# Recognizing the loops of an archaeal flavodoxin-like domain

A protein surface that mixes exposed hydrocarbon with charge poses two problems at once. A partner must shield the nonpolar side chains from water while leaving the charged ones solvated or suitably paired. The target here, an archaeal flavodoxin-like domain-containing protein, offers such a site, made mostly of loops in which phenylalanine, leucine and isoleucine lie among basic residues.

Target sequence: MNISIIYESKYGNGKEAMTYLGDSLKKKGYSVQLMSIHEIKPHSLPESDLYIFSAPNAFGKIVRSMRKFLEKIEIKNSSACYILVNTCLNPSSSQDKGLEQMEEILREKNISKLSAGLKLKVMAIKGPLESGYKIKLDDFAQTLHTFLQN

The starting design is a 63-residue helical minibinder: MVPMTPERRLMLEMIARLAKPVFGDEDFTVESFAKFFANKPEEEVMRYLIEISEVYIEERRKQ

Modelled complex:
């Protein structure tokens, strides 16, 4: 089973988190590619069974670079699923809309949501990630593993 | 609910103006930031203003 992790990261927090998640999924036996949106073209995504899209929220909004990237993607595998991970300053706020914004864009693509996305807190605009982020990512990887085995 | 004083509005406007170039998003507005900060005390709004100002200055120095 092939997993592509495709991320945007302005200050490195998202890259750090997705590197950790990718390693956790590799340990569970998945083939994982980790790519920045700046390293690939949206019409040339590797074929994968699962796409993990990750980006920071800027004051509750998905960053524009990821929004534009997702608007342009082409998904060839009609059986593919996606799941989302955001980094954000205030994950519990009702005004943190990054996951919903990404889901809205992806609804128009040939791809289904696997399950609810994950929000990771950054402690300030440039980070760092919250101290418990690895525990959250380990739990998330286990949840993904459970869904993918069924 | 924290009331929208002229001082609070000015801080939110400054944050929005600085966030536009920092995040490359021209759609940030005083209104969207008023919603995002609706229940945040003035001290927290000021802390974000200071932080975004520092980020803005740092990014301009790199250019």
């Amino acid at each position: 089973m092939n997993i592509s992790i495709i991320y945007e990261s302005k200050y490195g927090n998202g890259k750090e988190a997705m590197t950790y998640l990718g390693d956790s999924l590799k340990k569970k036996g998945y083939s994982v590619q980790l790519m920045s949106i700046h390293e690939i073209k949206p019409h040339s995504l590797p074929e994968s069974d699962l796409y993990i899209f990750s980006a920071p929220n800027a004051f509750g909004k998905i960053v524009r670079s990821m929004r534009k990237f997702l608007e342009k993607i082409e998904i060839k595998n009609s059986s593919a699923c996606y799941i989302l991970v955001n980094t954000c300053l205030n994950p519990s706020s009702s005004q943190d809309k990054g996951l919903e914004q990404m889901e809205e864009i992806l609804r128009e693509k040939n791809i289904s949501k696997l399950s609810a996305g994950l929000k990771l807190k950054v402690m300030a605009i440039k980070g760092p990630l919250e101290s418990g982020y690895k525990i959250k990512l380990d739990d998330f990887a286990q949840t993904l593993h459970t869904f993918l085995q069924n | 609910m924290v009331p929208m004083t002229p001082e609070r509005r000015l801080m939110l406007e400054m944050i929005a103006r600085l966030a536009k170039p920092v995040f490359g998003d021209e759609d940030f507005t005083v209104e969207s930031f008023a919603k995002f900060f609706a229940n945040k005390p003035e001290e927290e709004v000021m802390r974000y203003l200071i932080e975004i100002s520092e980020v803005y200055i740092e990014e301009r120095r790199k250019q």

All structures here are computer models, and all effects on binding are predicted from them rather than measured. Each candidate carries one or two replacements and is compared with the template, the best design up to that point.

## Helix 2 and the surface around target F59

Consider F36I, in binder helix 2. Relative to the template, predicted affinity is lowered. Binder F36 lies against target F59, G60 and N90, whereas the isoleucine variant cannot be placed reliably. A shorter, branched side chain may be a poor substitute for the flat ring.

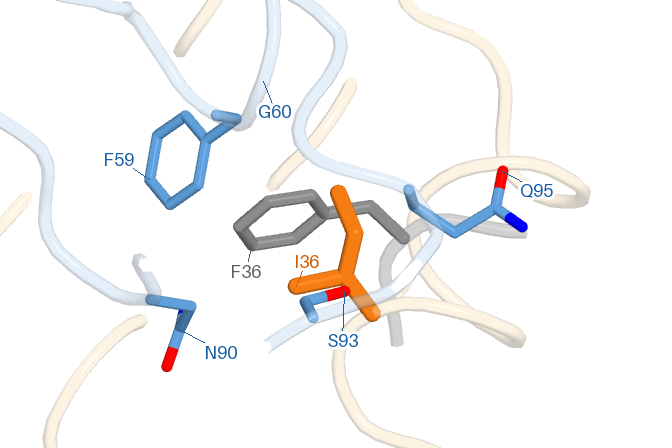
F36I beside target F59, G60 and N90, with the old side chain gray, the new one orange and target residues blue. Dashes in these pictures mark polar contacts in a single prediction; a bond that most other predictions lack is treated as absent in the text.

In the variant combining F23P in helix 1 with F36Y, the binder's modelled hold on the target is weaker. Binder F23 originally touches target K10, A58 and F59, but this candidate has no dependable structure for comparison. Proline removes an aromatic ring and a backbone hydrogen-bond donor, making it a plausible but unproven cause.

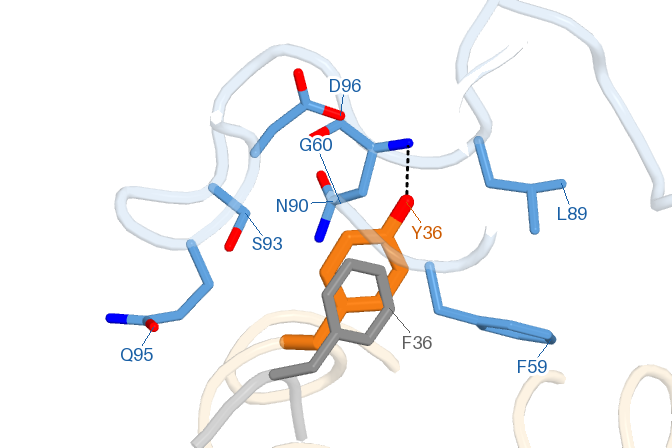
F36Y with target F59, G60, N90 and Q95.

Variant K35E with F36Y, both in helix 2, is predicted to enhance affinity and becomes the template. Binder E35 touches target Q95, as the lysine does. Binder Y36 keeps a ring against target F59 and G60, reaches Q95 and hydrogen-bonds to N90, although binder I15 and A19 lose contact with F59. Tyrosine seems suited to this boundary between nonpolar and polar surface, but its contribution cannot be separated from that of the glutamate.

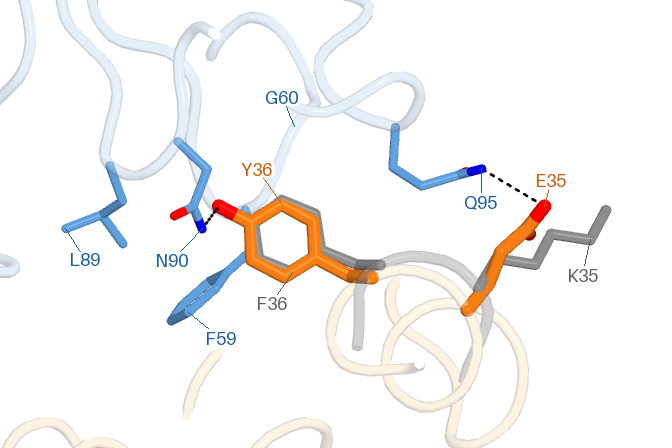
K35E and F36Y near target F59, G60, N90 and Q95.

The computed effect of F28H, in the loop between binder helices 1 and 2, is a large reduction in binding. The phenylalanine rests against target A58 and K61; histidine touches F59 and K61 and hydrogen-bonds to the A58 backbone. Elsewhere, binder E26 gains a salt bridge to target R64, but binder D25 loses its bridge to target K61, and binder Y36 its hydrogen bond to target N90. The new polar contacts apparently fail to repay these losses and the cost of taking histidine out of water.

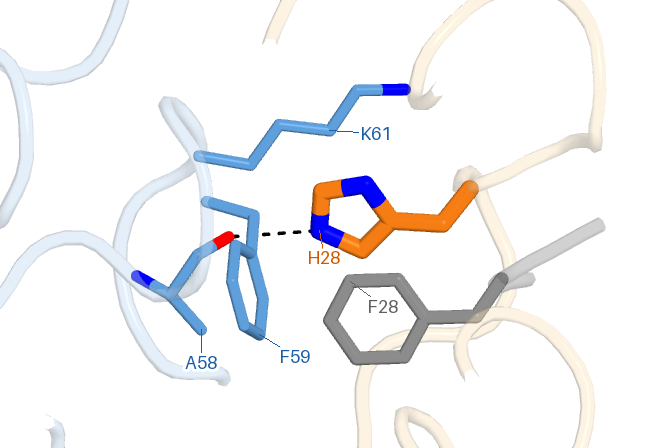
F28H beside target A58, F59 and K61.

## Helices 1 and 3 along the nonpolar surface

Consider V55I, in helix 3. Predicted affinity rises, and the replacement is kept. Both side chains contact target I125 and K126, and binder E51 gains a hydrogen bond to the K126 backbone. Isoleucine preserves valine's branching and adds one carbon, which probably fills the space more closely.

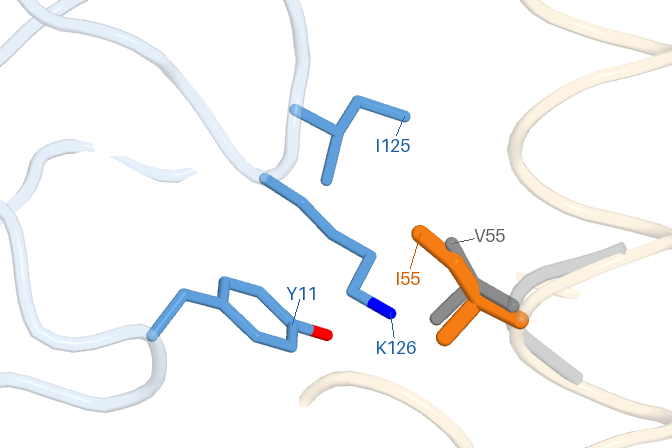
V55I with target Y11, I125 and K126.

With F23Y in helix 1 and Y48L in helix 3, the binder's hold is predicted to be stronger, and both enter the template. Neither position changes partners: binder 23 meets target K10, A58 and F59, and binder 48 meets target L89 and I125. However, binder I15 and A19 return to target F59, and the backbone of binder D27 hydrogen-bonds to target K61. The pair may let the binder seat better, though neither replacement can be credited alone.

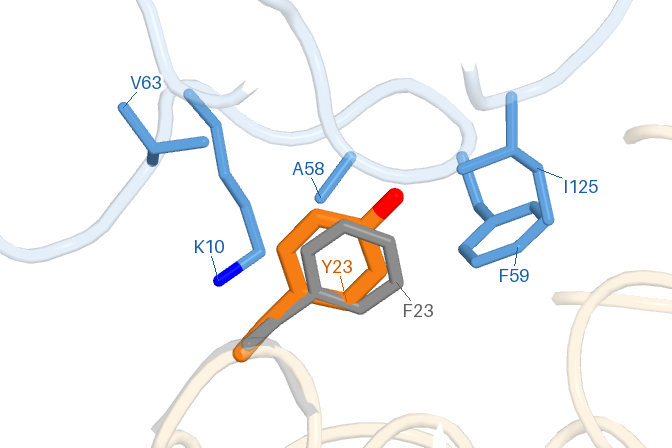
F23Y among target K10, A58, F59 and V63.

Variant L48R is classed as roughly affinity-preserving in the prediction, so the template keeps leucine. Arginine maintains the contacts with target L89 and I125 and adds F59, while hydrogen bonds around target N90 rearrange. Its long hydrocarbon stem may do much of the leucine's work.

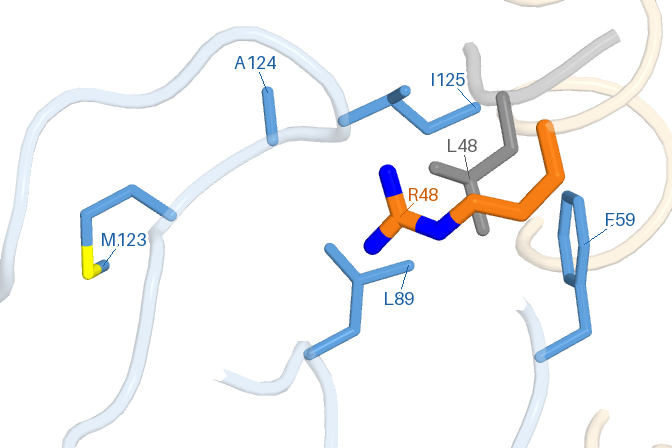
L48R beside target F59, L89 and I125.

The expected effect of A19W in helix 1 together with L48Y is a large reduction in binding. Tryptophan extends the alanine's contact with target F59 to I125, and tyrosine adds F59 to the leucine's partners. Meanwhile, binder I15 and Y23 lose touch with target F59, and binder D25 switches its salt bridge from target K61 to R67. The bulkier rings plausibly crowd out neighbors that already fit.

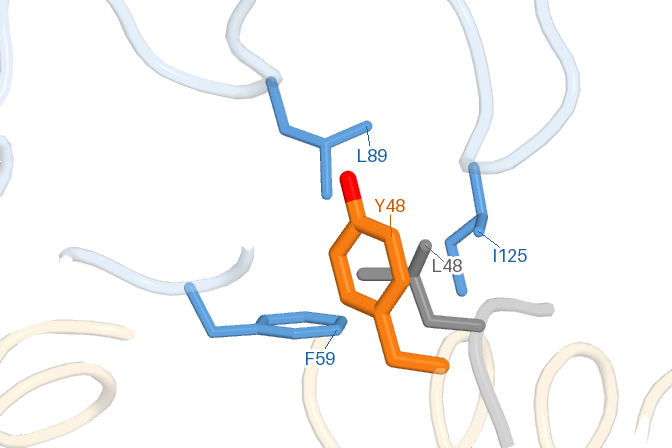
L48Y with target F59, L89 and I125.

## Contacts spanning target N90, F59 and I125

Consider Y36R with L48W. Modelled affinity falls far below that of the template. Binder Y36 normally lies among target F59, G60, N90, S93, Q95 and D96, hydrogen-bonding to N90 and D96, while binder L48 covers target L89 and I125. No trustworthy arrangement emerges for the candidate, so contacts cannot show whether the flexible cation, the large indole or both are responsible.

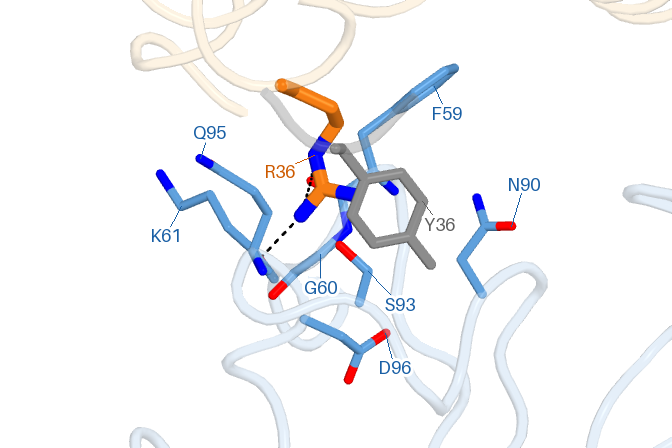
Y36R among target F59, G60, N90, Q95 and D96.

In the L48Y and I55V variant, which restores two starting residues in helix 3, the predicted hold is much weaker. Binder 48 retains only target L89, and binder 55 only target K126. Both let go of target I125, and the valine also misses Y11. Poorer coverage of I125 is a likely explanation, which a new hydrogen bond from binder E59 to target Y11 seemingly cannot offset.

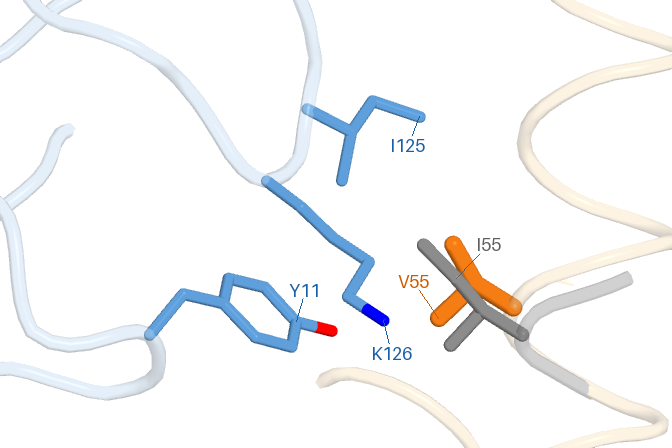
I55V beside target Y11, I125 and K126.

The variant pairing D27W in the loop with Y36L is computed to be strongly affinity-lowering. Binder 27 exchanges its backbone hydrogen bond to target K61 for simple packing. Leucine still touches target F59, G60, N90 and Q95, but lacks the tyrosine's hydrogen bonds and its reach to S93 and D96. Binder V22 and D25 also lose their bonds to target K10 and K61, respectively. The cost may lie in these polar links, with either replacement to blame.

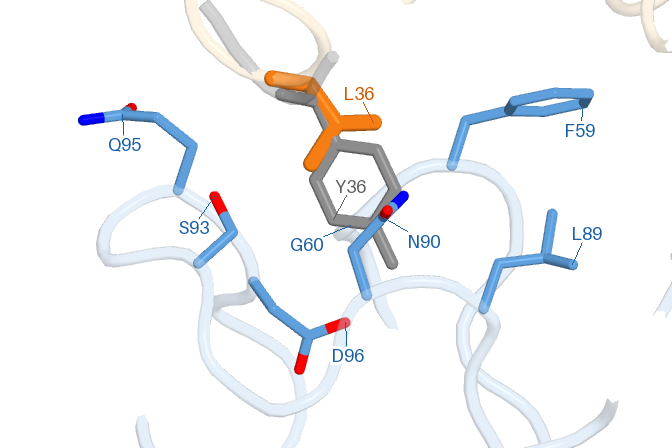
Y36L with target F59, N90, S93, Q95 and D96.

Judged against the template, the effect of F37L in helix 2 with I55V is a steep drop in predicted binding. Binder F37 leans on target F59, whereas leucine finds no lasting partner on the target. Valine again gives up target Y11 and I125. Shortening both side chains probably loosens the fit at two nonpolar patches at once.

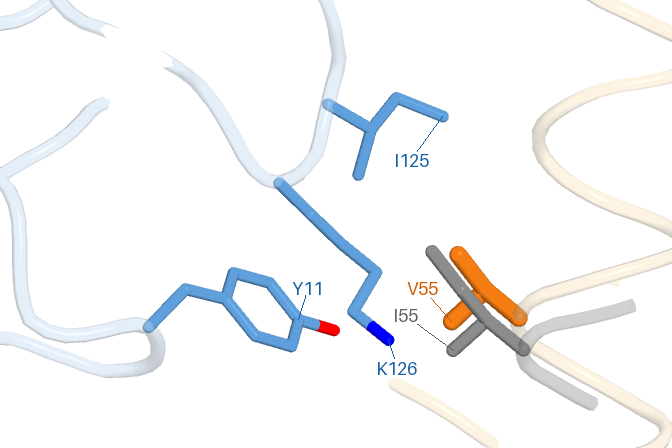
I55V near target Y11, I125 and K126.

## The binder's loop and the basic rim

Consider G24D, in the loop after helix 1. Computed affinity is raised, and this candidate becomes the template. Aspartate keeps the glycine's backbone hydrogen bond to target R64 and adds a salt bridge to the same residue. Binder Y23 also reaches target V63 and binder E35 pairs with target K97, although binder Y36 loses hydrogen bonds to target N90. The gain plausibly comes from placing a carboxylate beside an arginine that the backbone already holds.

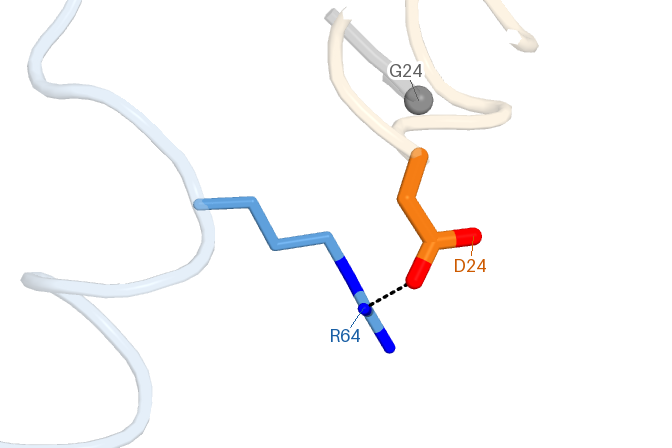
G24D beside target R64.

In the F28H and E35D variant, the binder's modelled grip is far weaker. Histidine again hydrogen-bonds to the backbone of target A58 and touches F59, but it loses the phenylalanine's contact with K61. Aspartate, one carbon shorter than glutamate, meets target Q95 instead of pairing with K97. Both changes may matter, though F28H alone has already caused a large predicted loss on an earlier template.

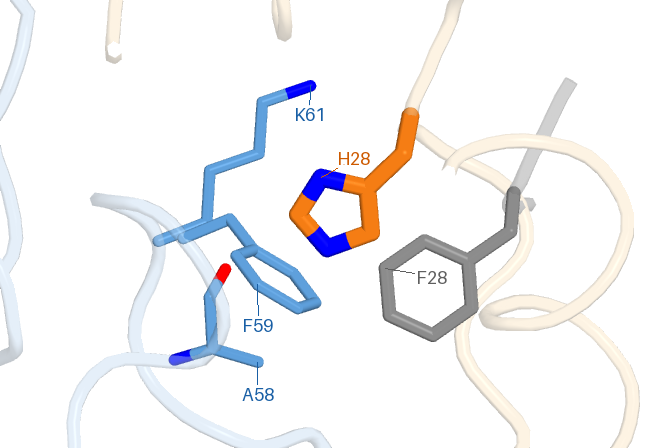
F28H with target A58, F59 and K61.

Variant L48M with E58P, both in helix 3, is predicted to lower affinity sharply. Methionine keeps the leucine's contact with target I125 and adds F59. Proline abolishes the glutamate's salt bridge to target K126 and makes no stable contact of its own. Because it can also distort a helix, proline is the likelier cause, although it is not tested alone.

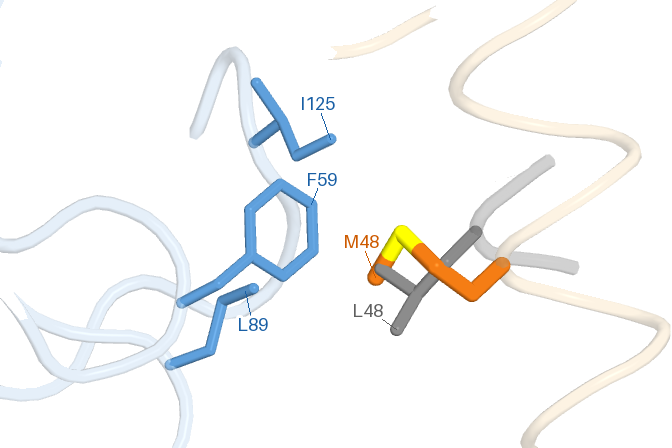
L48M beside target F59, L89 and I125.

The predicted effect of F28L on binding is a large reduction. Where phenylalanine spans target A58, F59 and K61, leucine reaches only A58. Binder D25 also loses its salt bridge to target K61, although binder D27 gains one to target R67. Taken with the histidine result, this suggests that the position needs a side chain that is both broad and nonpolar.

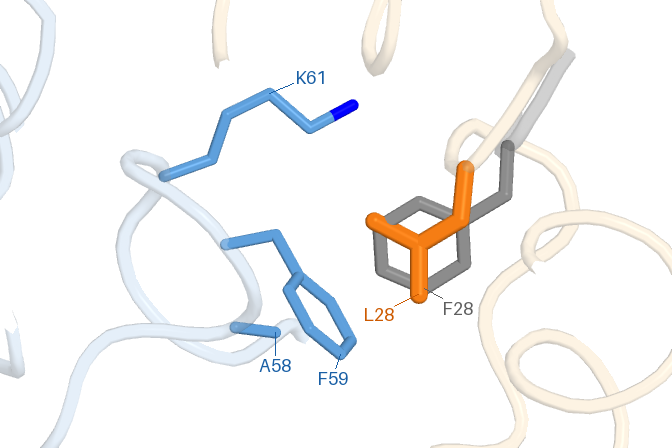
F28L near target A58, F59 and K61.

## The interface as a whole

The best design carries F23Y, G24D, K35E, F36Y, Y48L and V55I. Its interface is modelled with confidence, and its predicted binding is far better than that of the starting design.

Final sequence: MVPMTPERRLMLEMIARLAKPVYDDEDFTVESFAEYFANKPEEEVMRLLIEISEIYIEERRKQ

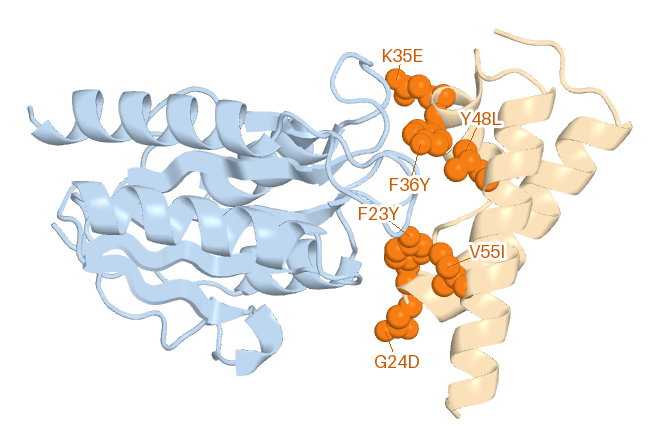
The final complex, with the target pale blue, the binder pale orange and side chains that differ from the start as orange spheres.

The predictions favor an aromatic enclosure for target F59, built from binder Y23, F28, F33, Y36 and F37 and completed by I15 and a small A19. Single replacements support phenylalanine at 28 and a ring at 36; the evidence for 19, 23 and 37 comes only from pairs. Over target I125, the favored binder residues are isoleucine at 55 and leucine at 48, where arginine is also tolerated.

Around these nonpolar patches, the best model pairs binder D24, D25, E35, E58 and E59 with target R64, K61, K97, K126 and K10, respectively, though only the benefit of D24 is isolated. The predictions disfavor a smaller or more polar residue at 28, loss of the ring at 36 and, less certainly, prolines in the contacting helices or added bulk at 19 and 48. They favor a binder that covers target F59 and I125 closely without crowding, and meets the basic rim with acids long enough to reach it.